Side-chain swaps in a minibinder against the sigma factor SigW

The starting design is a 64-residue minibinder whose three helices lie against a largely helical surface of its target, the ECF RNA polymerase sigma factor SigW from Planctomycetia. All structures and binding effects here are computed, and none has been tested by experiment.

Target: MQSNFDLIQAVTGRNDQEAFAQIVVRYERLVWTVAWGELHDYHATQDVTQETFLIAHRRLRELRDPDAVGFWLSKIARREAQRTRKRTPITRPIEELNPVDDQSAKSVDLADKTLLDAVAKLPEHERVVTVLRFFDGHSVAEIAEITGRPVGTVTKQLSRAINRLKRSLQAETPVTKISLHPSRSYHAH

Starting design: MSDQEYRELFGMSDEEFEDFLETKKKVRYVMENYGIDKSPRKEMKKFLRNLKKALGLISPDAED

Backbone model:
């Protein structure tokens, strides 16, 4: 598996299209996840994902640290998704957000939407390793090679991401469950 | 953005624009054959199932 440094050098030095295709394979799911966090629409998210890589190809020489390519792509994706969101304003009343589409959205578990949002809010280095591990299915050793990070660093980042996601989900659930009881008291009481 | 808007944004020569179009074809091919565009909802559900296992929300033995 070629490093990010090797792939980026091949693209910027000799316009190696196969090296760029490998960058796309490697990071497409990360970029998609970031764009989804802004758009919540499959078609728009797919369009922004493609646009992100086209912009990235033209600007790849601006990237100073090859190990930061995931973070850099995420920034481009977020900017492009926000631009797309402004071009598609909500002009319908909320009850007309398509009851059928709402049923499709409700068939997407609300916990699933909450978990995706929590992933989108992870610190960038934690999000990168989380997506590579669980979306792309890479081993910790493969992630270390891809990112140029020591295995121990990848393991720590994954552990921190898991703990952060658990806390995010617990914060939304325990307060809600507690508020069903007439006596609303904090545990510190 | 349209192809023409990209060309204007980056000030592309004819040669650079042909390269851009080839790059666009490659990116689209990868996304359609190796990426989420193949089956977006299925890929997303697989991701979340794997993550839920790691979070302890479902059994590690749960398989597709």

Binder helix 1 touches target R58. Helix 2 lays T23, V27, V30 and M31 across a patch that includes target F20, V24, Q50 and F53. In the following loop, binder I36 rests against target W32 and hydrogen-bonds through its backbone to target E28. Helix 3 presents F47, L48, L51 and L55 to a nonpolar surface around target L115, L116, F134 and L165.

Each design is made from, and compared with, the best one so far, called the parent. Swaps always refer to binder residues.

1. M31A+L51F is strongly disfavored by the calculation. In the parent, M31 lies against target T49 and Q50, and L51 against target L115, F134 and L165. Alanine may leave a gap and phenylalanine may crowd its neighbors, but the variant cannot be placed reliably enough to check either idea.

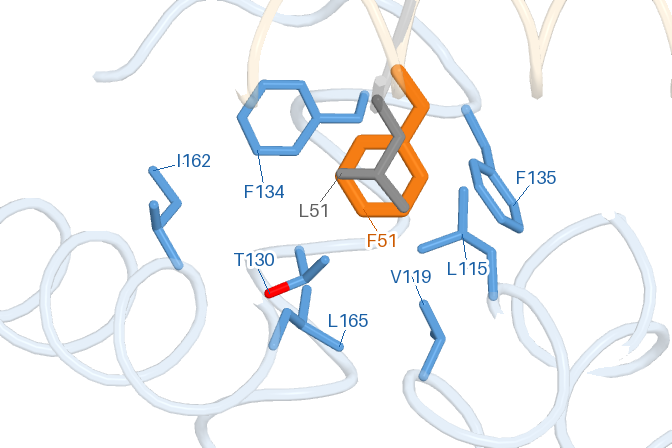
L51F near target L115, F134 and L165, with the old side chain gray, the new one orange and target residues blue. Each close-up shows one of several predicted models, with close polar atoms joined by dashes; a bond that most other predictions lack is treated as absent in the text.

2. D37Y+L55P has a large negative predicted effect. Binder D37 normally hydrogen-bonds to target Q46, while L55 nestles among target L115, I162, L165 and K166. No trustworthy arrangement emerges for this design. Proline, which lacks a backbone NH, could disrupt helix 3, though the tyrosine may also contribute.

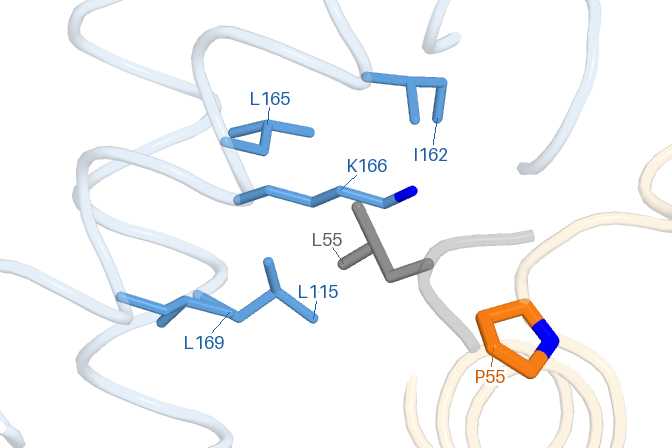
L55P laid onto the parent's pose, near target L115, I162, L165 and K166.

3. F10D+P40K is predicted to destabilize the complex. Binder D10 replaces packing against target R58 with a salt bridge, and K40 reaches target W32 as well as Y42. Hydrogen bonds also appear elsewhere, so the contacts alone do not explain the result.

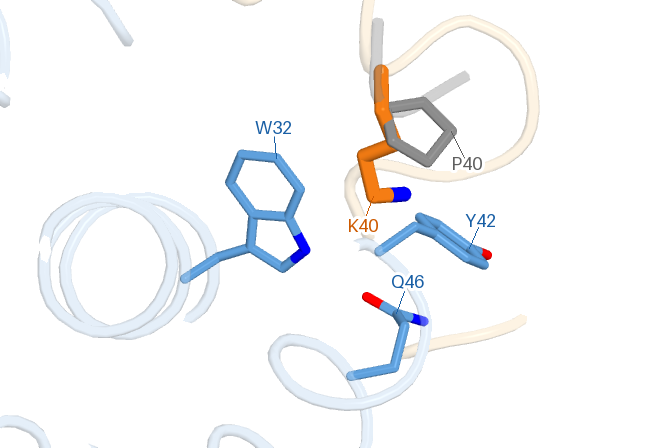
P40K beside target W32, Y42 and Q46.

4. R41K+L55K is predicted to destabilize the complex greatly. The variant's position on the target is uncertain. Binder R41 has no lasting contact in the parent and its swap preserves charge, so the likelier cause is lysine bringing a charge into the nonpolar site of binder L55.

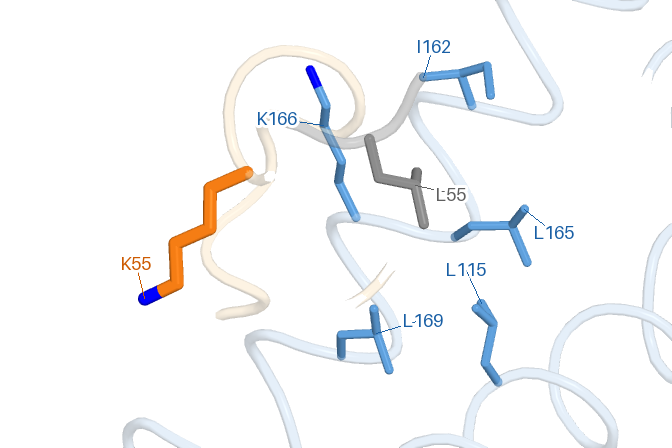
L55K superimposed on the parent's pose, among target L115, I162, L165 and K166.

5. For R28L+R41W, the predicted effect is negative. Binder L28 settles against target Q50, which arginine only grazes, and W41 finds new partners in target V100, S104 and V108. The added packing leaves the outcome unexplained, a reminder that more contact need not mean a better design.

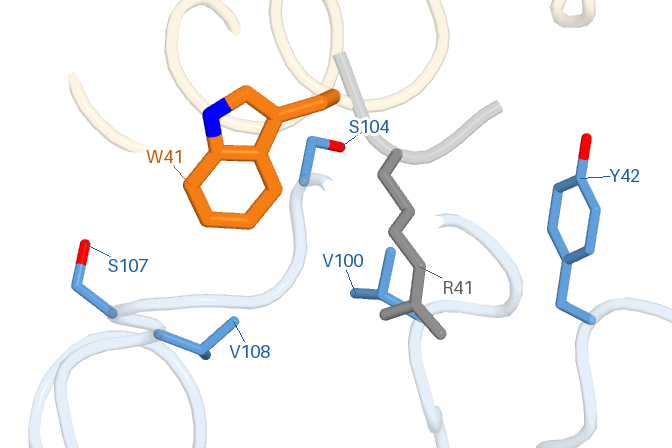
R41W with target V100, S104 and V108.

6. D37A is favored by the calculation and becomes the parent. The hydrogen bond to target Q46 disappears, and alanine only brushes target Y42 and Q46. A carboxylate sheds water on entering an interface, and this hydrogen bond may not repay that cost.

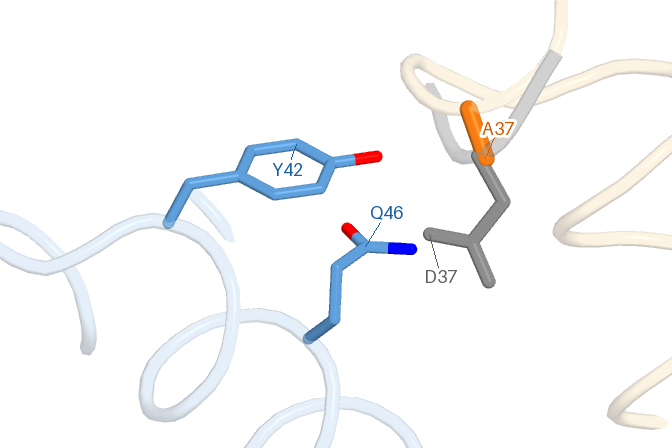
D37A next to target Y42 and Q46.

7. K26V+I36V is predicted to stabilize the complex, and both swaps carry forward. Binder V26 gives up lysine's salt bridge to target E18 and lies against target Q17 and A21. V36 lets go of target R29 but keeps the backbone bond to target E28 and the packing with W32 and F135. Compact nonpolar side chains may suit both sites, although their contributions cannot be separated.

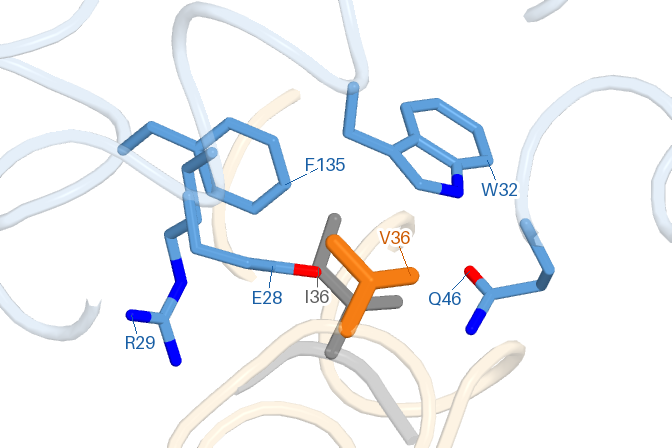
I36V among target E28, R29, W32 and F135.

8. The calculation disfavors Y6L+V30M. Binder Y6 leans on target E51, whereas leucine finds no consistent partner. M30 meets the same target residues as valine: A21, V24 and V25. The cost could come from losing the ring or from confining a longer, more flexible methionine.

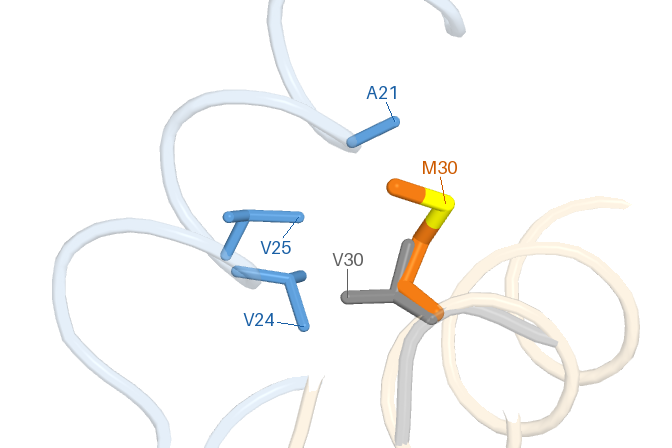
V30M facing target A21, V24 and V25.

9. E22P+V26A has a negative predicted effect. Binder position 22 nearly loses touch with target Q17, and A26 no longer holds target Q17 or A21. Helix 1 gains contacts, but these apparently cannot offset the lost packing or the likely strain of proline within helix 2.

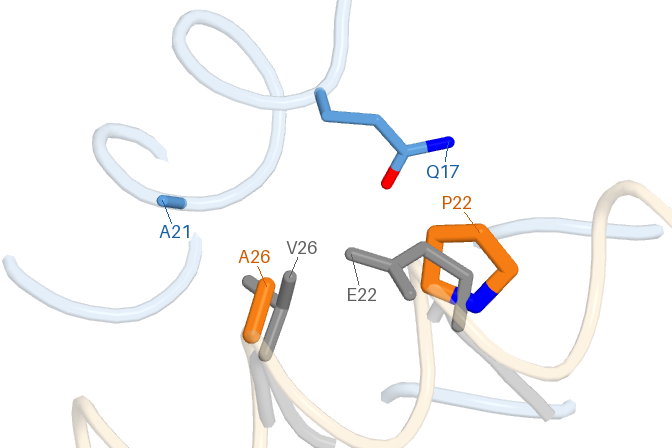
E22P+V26A opposite target Q17 and A21.

10. V30I+F47W is disfavored by the calculation. I30 keeps valine's partners, although nearby helix 2 contacts drop away. Binder W47 leaves target L116, V119 and F134 for R29 and W32, retaining F135. This shift suggests that the larger ring does not fit where phenylalanine sits.

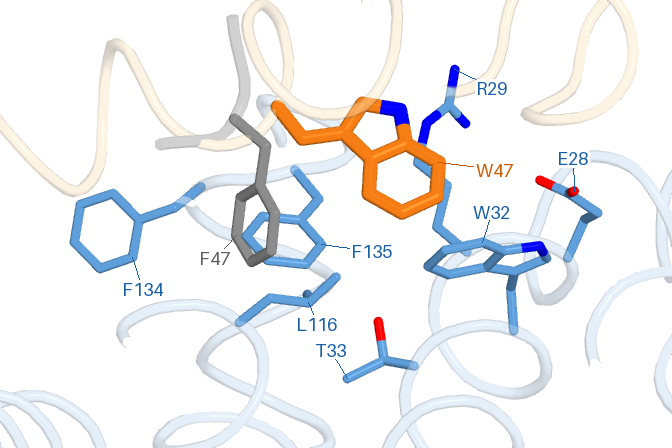
F47W with target R29, W32, L116, F134 and F135.

11. With K24Y+V30Y, the predicted effect is strongly negative. Binder Y24 keeps target L54 but loses Q50, and Y30 keeps target A21 and V25 but loses V24. Farther away, the salt bridge from binder E43 to target R29 breaks, hinting that the bulky rings displace the binder.

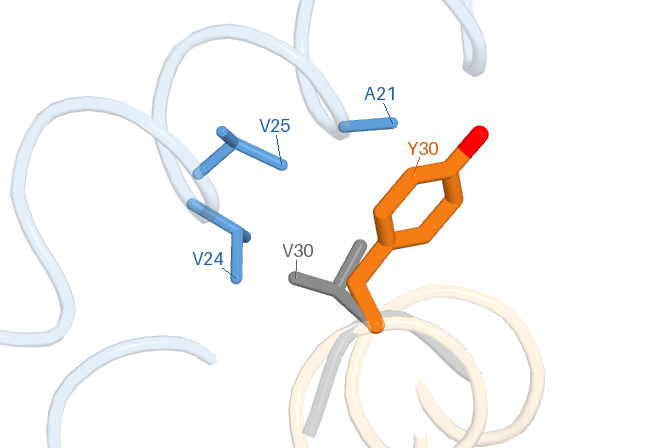
V30Y beside target A21, V24 and V25.

12. V27S is predicted to destabilize the complex severely. Valine fits against target F20, Q50 and F53; serine still touches target F20 and hydrogen-bonds to Q50, but loses F53. Since this swap stands alone, it is good evidence that a small polar group cannot replace nonpolar bulk beside these aromatic rings.

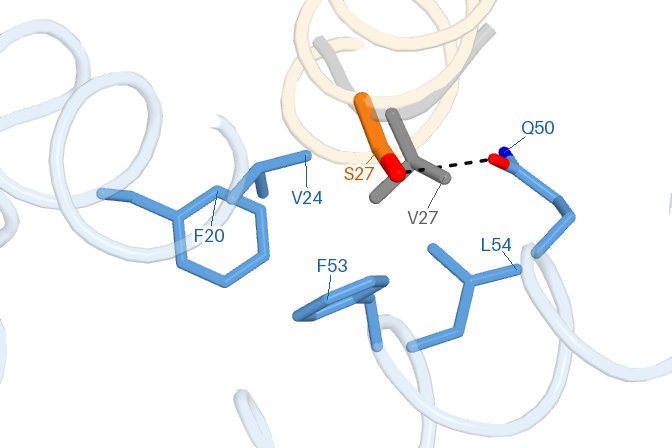
V27S among target F20, Q50 and F53.

13. The predicted effect of V36L+A54V is negative. Binder L36 adds packing with target E28 and R29, and V54 reaches target I162 in addition to F134. The contacts reveal no clear cause, though either enlarged side chain could be a tight fit.

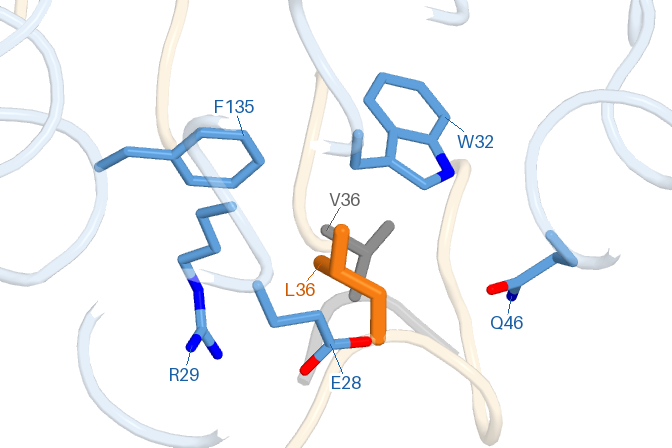
V36L near target E28, R29, W32 and F135.

14. T23H is disfavored by the calculation. Threonine hydrogen-bonds to target Q17 and touches target F20, L54 and H57. Histidine bonds instead to target N15 and H57 and loses L54. The smaller threonine, with both a hydroxyl and a methyl group, seems better matched to this partly polar site.

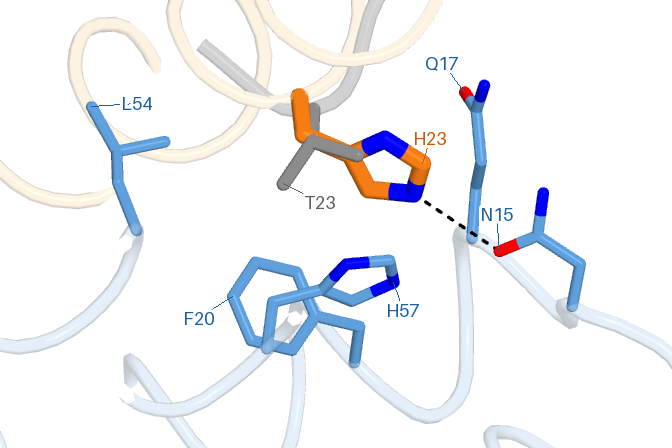
T23H with target N15, Q17, F20, L54 and H57.

15. Y6F+M44V has a positive predicted effect and gives the new parent. Where tyrosine touches only target E51, F6 also reaches target L54 and I55, and binder F10 gains target I55 and R59. V44 keeps target W32 but releases L116, while binder N50 loses its hydrogen bond to the backbone of target F134. Removing the hydroxyl plausibly lets helix 1 settle onto nonpolar surface, but either swap could supply the gain.

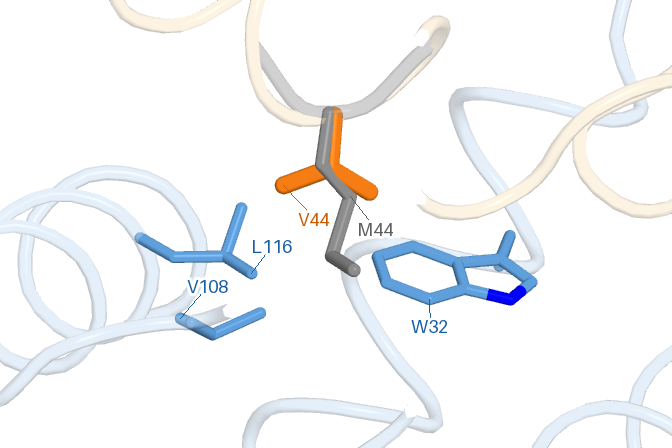
M44V near target W32, V108 and L116.

16. F6L is predicted to destabilize the complex. Leucine maintains none of the ring's contacts with target E51, L54 and I55. Binder F10 also loses target I55 and R59, and binder M1 loses its backbone bond to target E51. An aromatic ring here appears to steady this whole end of the binder.

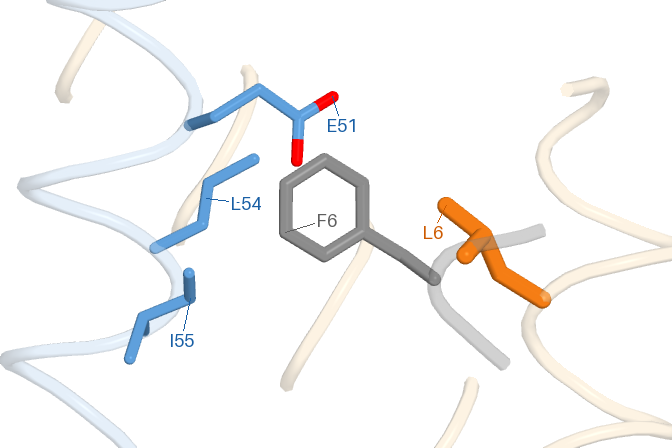
F6L opposite target E51, L54 and I55.

17. The calculation disfavors E43Q+F47D. Neutral Q43 cannot keep the salt bridge to target R29. Binder D47 takes it over, but abandons target L116, V119 and F134. Relocating an ion pair probably does little to make up for the missing hydrophobic ring.

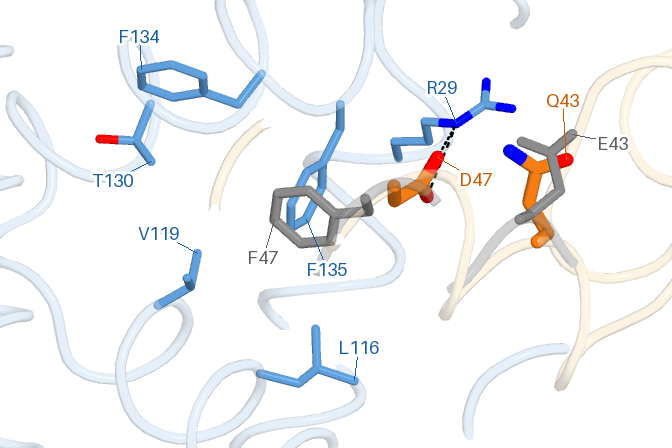
E43Q+F47D with target R29, L116, V119, F134 and F135.

18. For P40R+L51I, the predicted effect is negative. Binder R40 forms a salt bridge with target E28 but also approaches the positive target R29. I51 loses target L165, and binder L55 loses target L115. Charge repulsion, poorer packing by the differently branched isoleucine, or both may be responsible.

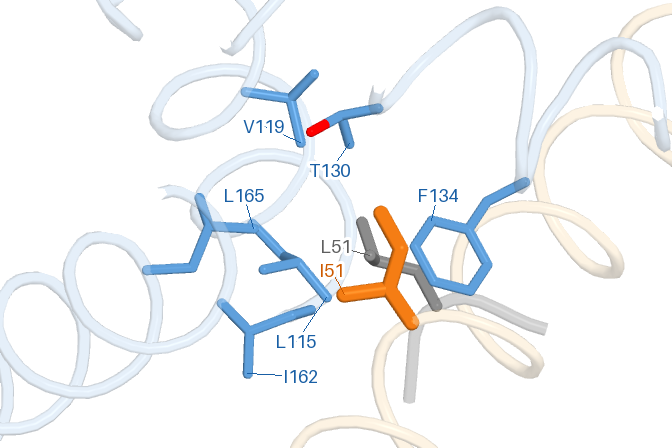
L51I among target L115, F134 and L165.

The best design overall is design 15, which carries Y6F+K26V+I36V+D37A+M44V. The calculation strongly favors it over the start, and its interface is modeled with confidence.

Final design: MSDQEFRELFGMSDEEFEDFLETKKVVRYVMENYGVAKSPRKEVKKFLRNLKKALGLISPDAED

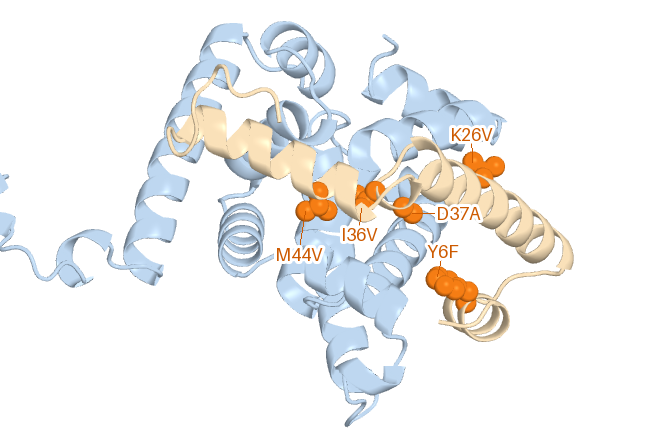
The final complex, with the target pale blue, the binder pale orange and side chains that differ from the start as orange spheres.

Against this target, the predictions favor nonpolar side chains of closely matched size. On binder helix 2, that means valine at 27 against target F20 and F53, with threonine at 23 bonding to target Q17. Helix 1 does best with phenylalanine at 6, over target L54 and I55, and the loop prefers alanine to aspartate at 37. Paired swaps give less direct support for valine at binder positions 26, 30, 36 and 44, and for keeping binder F47, L51 and L55 on the surface around target L115, F134 and L165.

The predictions argue against polar or charged residues at these hydrophobic anchors, proline within the contacting helices, and extra bulk at binder positions 30, 47 and 51. They also discourage trading well-fitted packing for a new hydrogen bond or salt bridge.